An exposed isoleucine, flanked by two alanines on one side and a nearby glutamine on the other, lies on a β-sheet of the Ig-like domain of human alpha-protein kinase 3. This sheet and its neighboring loops are the target of a 90-residue helical minibinder. All structures and outcomes here are model predictions, and experiments could show different effects on binding.

Target sequence: PLFETTLKSRSVSEDSDVRFTCIVTGYPEPEVTWYKDDTELDRYCGLPKYEITHQGNRHTLQLYRCREEDAAIYQASAQNSKGIVSCSGVLE

Starting design: MSEFKRKSARVVERMINSIPNASDDFAEEVYDVIDYLIRRLKKMGDFKLAKIVEKLLKRVKRVLKKPPSEETKKELYKILKELKEALESN

Predicted starting complex, target first:
Amino acid sequence: PLFETTLKSRSVSEDSDVRFTCIVTGYPEPEVTWYKDDTELDRYCGLPKYEITHQGNRHTLQLYRCREEDAAIYQASAQNSKGIVSCSGVLE
Amino acid sequence: MSEFKRKSARVVERMINSIPNASDDFAEEVYDVIDYLIRRLKKMGDFKLAKIVEKLLKRVKRVLKKPPSEETKKELYKILKELKEALESN
């Protein structure tokens, strides 16, 4: 898999909403997993804090009402049968 | 907290494993992560480890002055390996 667009680090005010976005390509179609530090984020059950979505090759981690405890290193990991690649973005 | 250091080492390991397919902005990614770790170590009062990691950040700053290449990927690999070892040893 390949990141066409990688995550960008963000510095935001408390109570702000934040989006991390990446574009991932590959064959077979890669599966994307998101991490907060070392912890895998639940793809389906993140509300009300976060939401993981994608539209085609564009994958998004939406964070809501960011607080001090949301400051972390976030990573997107793309995997298929041919390999795995990740990219990281810091939220402050 | 030793858990912070263990978690951070695992994050760094994932970055190391991505180097073969890293995009042109990988040096910027490494800079952002290391800078964040330094600030967290200082907030925790671990000034010894923060000073060690600050030396690694200086090396990343020099890499950022160069265009991305296989040589810059090799240097970033070395920096990240040293970072992981420092996190695991302290």

That isoleucine is target I73. The binder's first helix runs past target D37, D38 and Q75, while its second crosses target S88 and V90 toward the acidic E92 and E68. Both helices touch I73. Every substitution below is made in the binder, on the best design so far.

## Candidate 1: E29Y

E29Y scores far below the starting design. In the second helix, E29 lies against target C87 and S88 and hydrogen-bonds to S88, including its backbone. With tyrosine, no reliable binding arrangement emerges. A bulky ring probably cannot take the place of a carboxylate fitted to this strand.

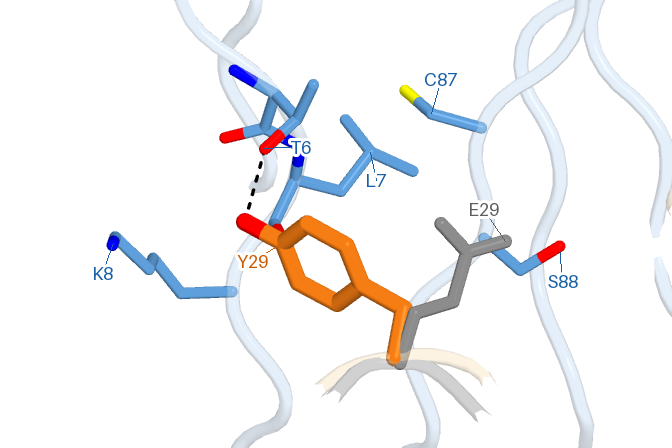
E29Y is shown near target T6, C87 and S88, with the old side chain gray, the new one orange and target residues blue. Only one of the repeated predictions is pictured each time, with dashes for its possible hydrogen bonds; only those that persist from model to model count as bonds in the text.

## Candidate 2: D35R

D35R is predicted to boost binding and is carried forward. D35, in the second helix, places a negative charge close to target E92. The arginine makes only glancing contact with E92, so the gain more likely reflects relief of repulsion than a new salt bridge.

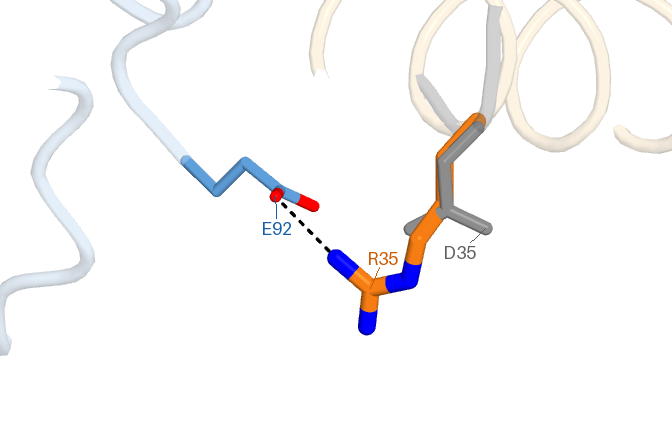
D35R is shown beside target E92.

## Candidate 3: V11I, D25K, E29D

Together, V11I, D25K and E29D are computed to be unfavorable and are not kept. In the first helix, I11 still meets target D37 and I73 but loses the valine's close fit against D38 and Q75. Loop residue K25 gives up the aspartate's hydrogen bond to target T6. The shorter D29 holds the backbone of target S88 but loses the other S88 hydrogen bond and the C87 contact. Any of these losses could contribute.

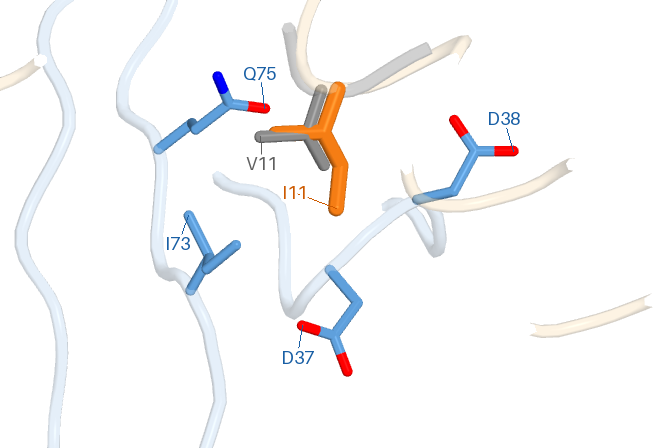
V11I is shown among target D37, D38, I73 and Q75.

## Candidate 4: V11D, Y36H, R39H

The predicted effect of V11D, Y36H and R39H is strongly negative, and the design stays unchanged. The complex cannot be modelled with confidence, so only the earlier contacts offer clues. V11D puts an acid where valine touches target I73 and two aspartates. In the second helix, Y36H shrinks a ring that covers target A72, I73 and V90, and R39H replaces the salt-bridge partner of target E92. Repulsion at position 11 is plausible, but the three effects cannot be separated.

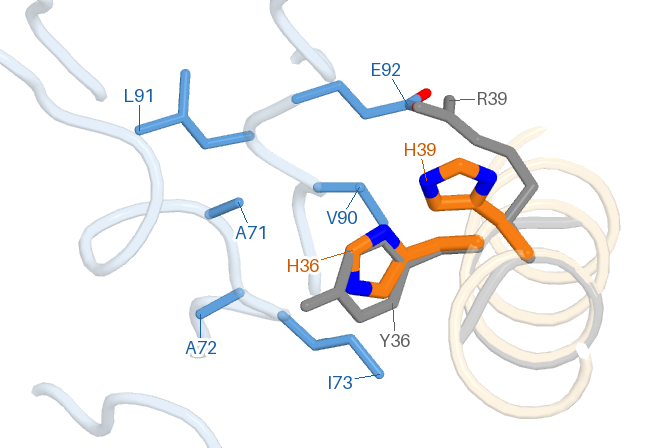
Y36H and R39H are laid onto the earlier design's pose, near target A71, I73, V90 and E92.

## Candidate 5: R14L

R14L scores below the best design so far and is dropped. From the first helix, R14 rests against target Y35, forms a salt bridge with D38 and hydrogen-bonds to Q75. Leucine loses all three interactions, although it still touches Q75 and S86 and keeps a backbone hydrogen bond to S86. Binder S18 also loses its hydrogen bonds to target S86. This spot appears to need arginine's reach and charged tip.

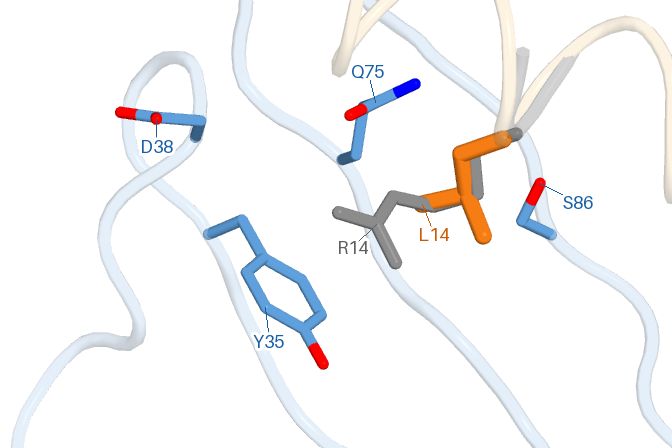
R14L is shown with target Y35, D38, Q75 and S86.

## Candidate 6: D25S, Y36E

Combining D25S with Y36E is predicted to diminish binding, so neither is retained. S25 preserves the hydrogen bond to target T6. E36 still touches target I73 and V90, but loses the tyrosine's contacts with A72 and E92 and its hydrogen bond to the A71 backbone. Binder R39 loses its salt bridge to target E92, while binder R40 gains one to target D37. An acid may suit this nonpolar patch beside E92 poorly, though Y36E is not tested alone.

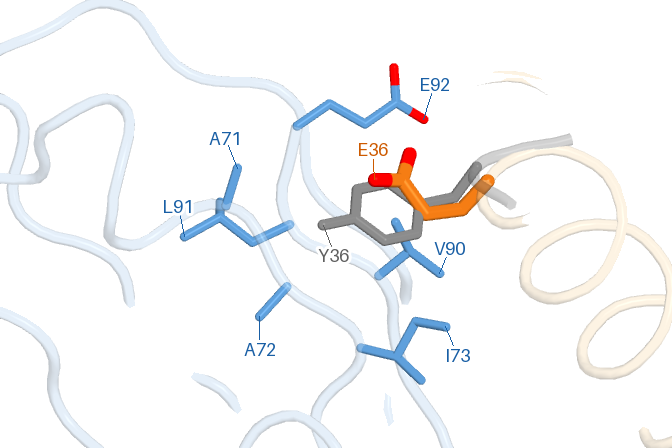
Y36E is shown near target A71, A72, I73, V90 and E92.

## Candidate 7: D32A, Y36H

D32A with Y36H scores above the best design so far, and both are carried forward. In the second helix, A32 trades the aspartate's hydrogen bond to target S9 for a nonpolar contact with target V90. H36 lacks the tyrosine's bond to the target A71 backbone but still covers A72, I73 and V90. Binder R40 gains a salt bridge to target D37. Smaller side chains may let the helix settle better, although neither substitution can be credited separately. Histidine at 36 is evidently not enough by itself to explain candidate 4.

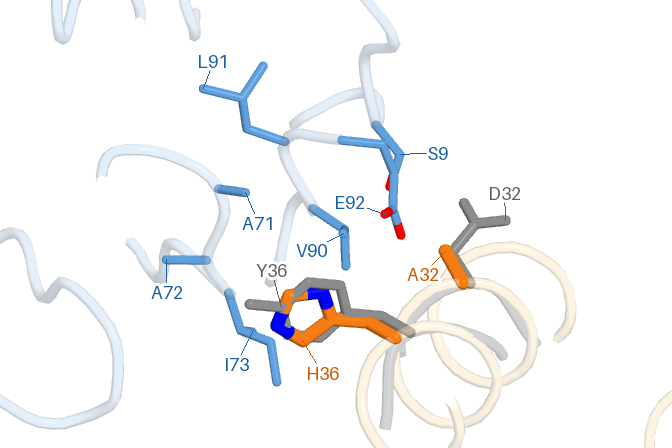
Y36H and D32A are shown near target S9, A71, I73 and V90.

## Candidate 8: S23P, A32D, H36Y

For S23P, A32D and H36Y, the predicted effect is negative, and the set is discarded. Loop residue P23 makes fuller contact with target T6 than serine does, and the two reversions restore hydrogen bonds to target S9 and the A71 backbone. In the first helix, however, binder K7 loses its hydrogen bond to target T39, and binder V11 loses contact with target D38 and Q75. Local gains may come at the expense of the other helix's fit.

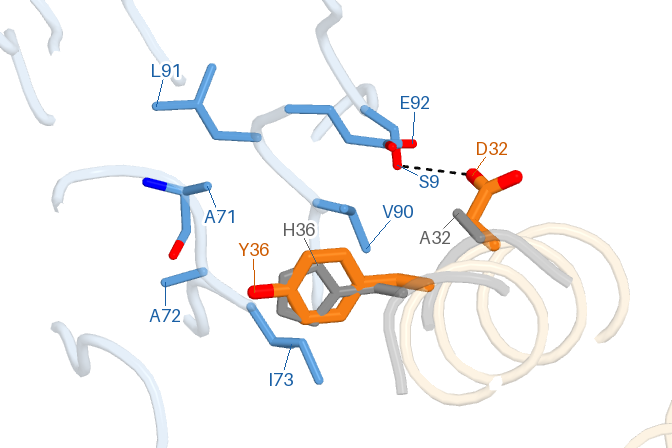
H36Y and A32D are shown near target S9, A71, I73 and V90.

## Candidate 9: S8M, N21K, K78R

S8M, N21K and K78R are jointly computed to be favorable, and all three enter the best design so far. In the first helix, M8 reaches target D37, where serine has no lasting contact. Loop residue K21 exchanges the asparagine's contact with target V85 for a hydrogen bond to the backbone of target P1. Binder H36 also gains contact with target A71. Position 78, in the fourth helix, stays off the interface, so the longer side chains at 8 and 21 are the likelier contributors.

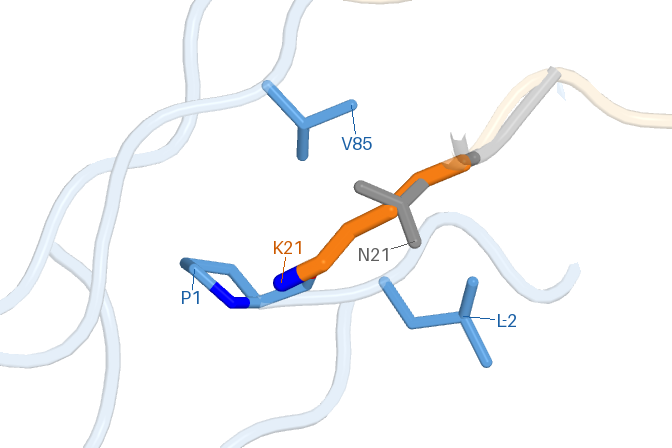
N21K is shown with target P1, L2 and V85.

## Candidate 10: R10P, V11I, M15Q

R10P, V11I and M15Q, all in the first helix, are predicted to diminish binding sharply and are rejected. P10 still touches target D38 but loses the arginine's salt bridge. I11 keeps the valine's contacts this time, and Q15, like methionine, only grazes target Q75, S86 and S88. Binder K7, A32 and H36 lose contact with target D38, V90 and A71, respectively. Proline is the leading suspect, since it both removes a charge and tends to distort helices.

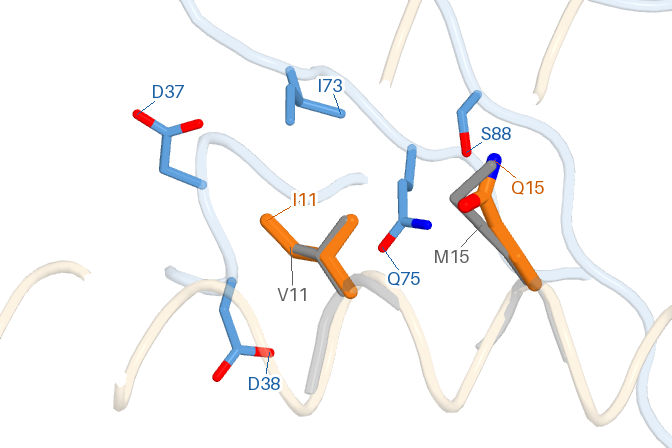
V11I and M15Q are shown near target D37, D38, I73, Q75 and S88.

## Candidate 11: E85S

E85S scores about level with the best design so far and is not adopted. Neither side chain at this fourth-helix position makes sustained contact with the target, consistent with the neutral result.

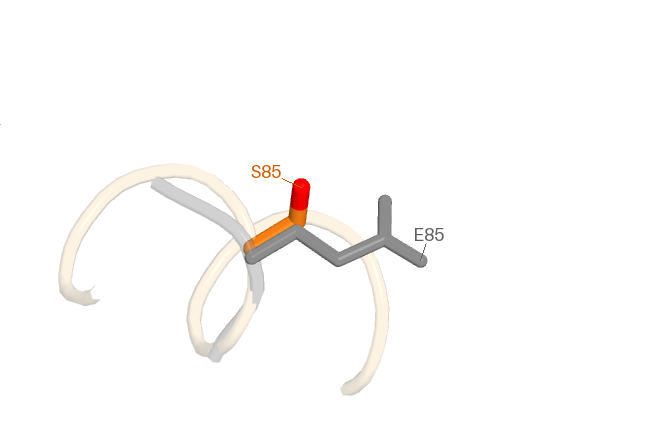
E85S is shown with no target residue close enough to draw.

## Candidate 12: M8L, E29Q, R39K

The set M8L, E29Q and R39K scores below the best design so far and is left out. L8 only brushes target D37 and I73. Q29 keeps the contact with target C87 and the bond to the S88 backbone, but loses its other S88 interactions. K39 preserves the salt bridge to target E92, while binder K21 loses its bond to target P1. The weaker contacts at 8 and 29 seem the more probable causes.

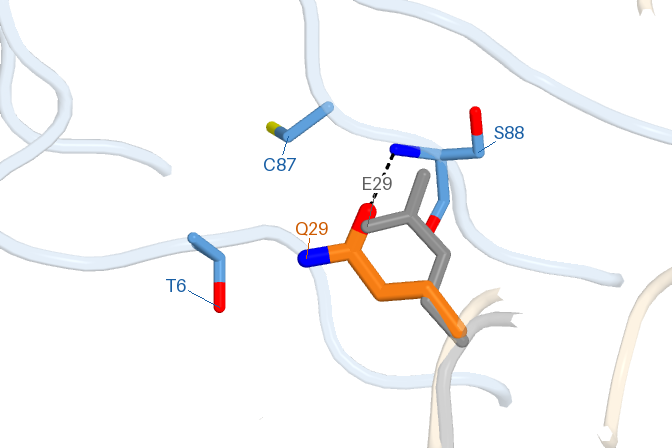
E29Q is shown with target T6, C87 and S88.

## Candidate 13: V11L, E29D

V11L paired with E29D is computed to be unfavorable, and neither is kept. L11 retains most of the valine's contacts but loses target D38. D29 forms no hydrogen bond to target S88 and scarcely reaches the strand. Binder D25 also loses its bond to target T6, and binder R10 and R14 fit less closely against target D38 and Q75. As in candidate 3, aspartate appears too short to reproduce the glutamate's interactions.

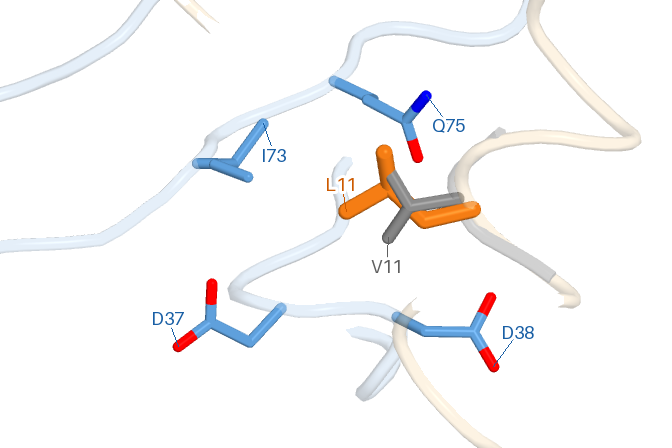
V11L is shown among target D37, D38, I73 and Q75.

## Candidate 14: K21E, E29Q, H36Y

K21E, E29Q and H36Y have a negative predicted effect and are not carried forward. E21 touches target V85 instead of bonding to the P1 backbone, and Q29 again keeps only the backbone hydrogen bond to target S88. Y36 bonds to the target A71 backbone but lacks the hydrogen bond that H36 now makes to target E92. The salt bridge from binder R40 to target D37 also disappears. The cost cannot be assigned to one substitution.

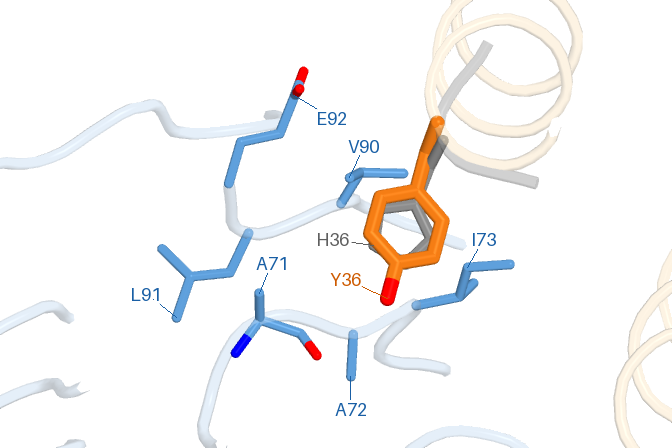
H36Y is shown near target A71, A72, I73, V90 and E92.

## Candidate 15: K51R

K51R leaves predicted binding essentially unchanged, and lysine is retained. This third-helix position has no persistent target contact with either residue, and the exchange preserves its charge.

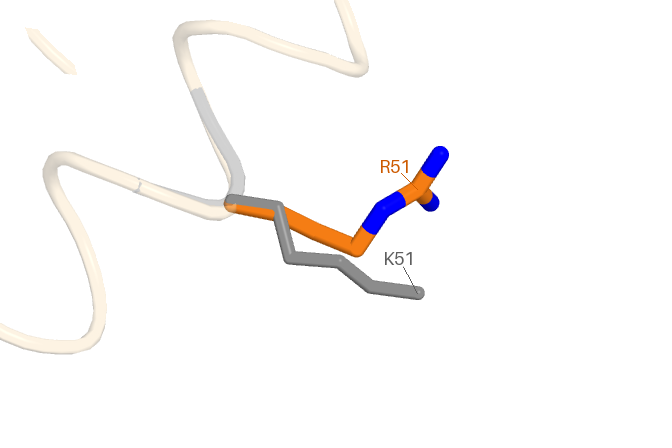
K51R is shown with no target residue within drawing range.

## Candidate 16: V53G

The computed effect of V53G is neutral, and valine stays. Position 53, in the third helix, does not engage the target before or after. Glycine often destabilizes helices, so this result should not be read as evidence that folding is unaffected.

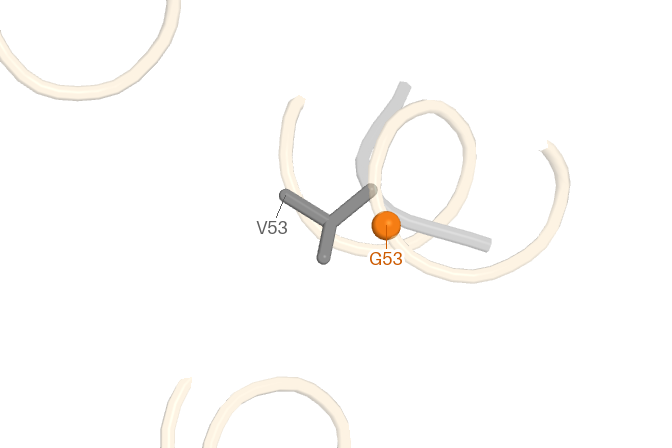
V53G is shown without target residues, as none lies close enough.

## The resulting design and the target's preferences

The overall best is candidate 9, which carries S8M, N21K, D32A, D35R, Y36H and K78R. It scores far above the starting design, and its interface is predicted with confidence.

Final design: MSEFKRKMARVVERMINSIPKASDDFAEEVYAVIRHLIRRLKKMGDFKLAKIVEKLLKRVKRVLKKPPSEETKKELYRILKELKEALESN

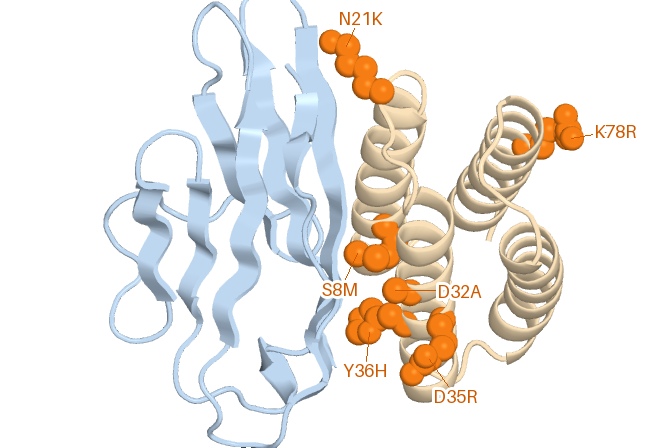
The final complex is shown with the target pale blue, the binder pale orange and the side chains that differ from the start as orange spheres.

The predictions favor a compact, largely nonpolar center bordered by positive charge. Binder V11 and V33 cover target I73, A32 meets target V90, and H36 spans target A71, A72, I73 and V90. Alanine at 32 and histidine at 36 are supported as a pair. Around this center, binder R10 and R14 pair with target D38, R40 with D37, R39 with E92 and K43 with E68. Arginine is also preferred to aspartate at binder position 35, near target E92.

The polar contacts appear to call for specific lengths and chemistries. Binder R14 reaches target Y35 and Q75, S18 bonds to target S86, and D25 bonds to target T6. Glutamate at 29 bonds to target S88, and every candidate replacing it scores lower, although only tyrosine is tested alone. The long M8 and K21 extend the interface to target D37 and P1.

The predictions argue against a bulky ring at 29, leucine at 14 and an acid at 35. Less directly, they disfavor acids at 11 and 36, larger side chains at 11 and proline in the first helix. The single substitutions tried away from the interface offer no predicted gain.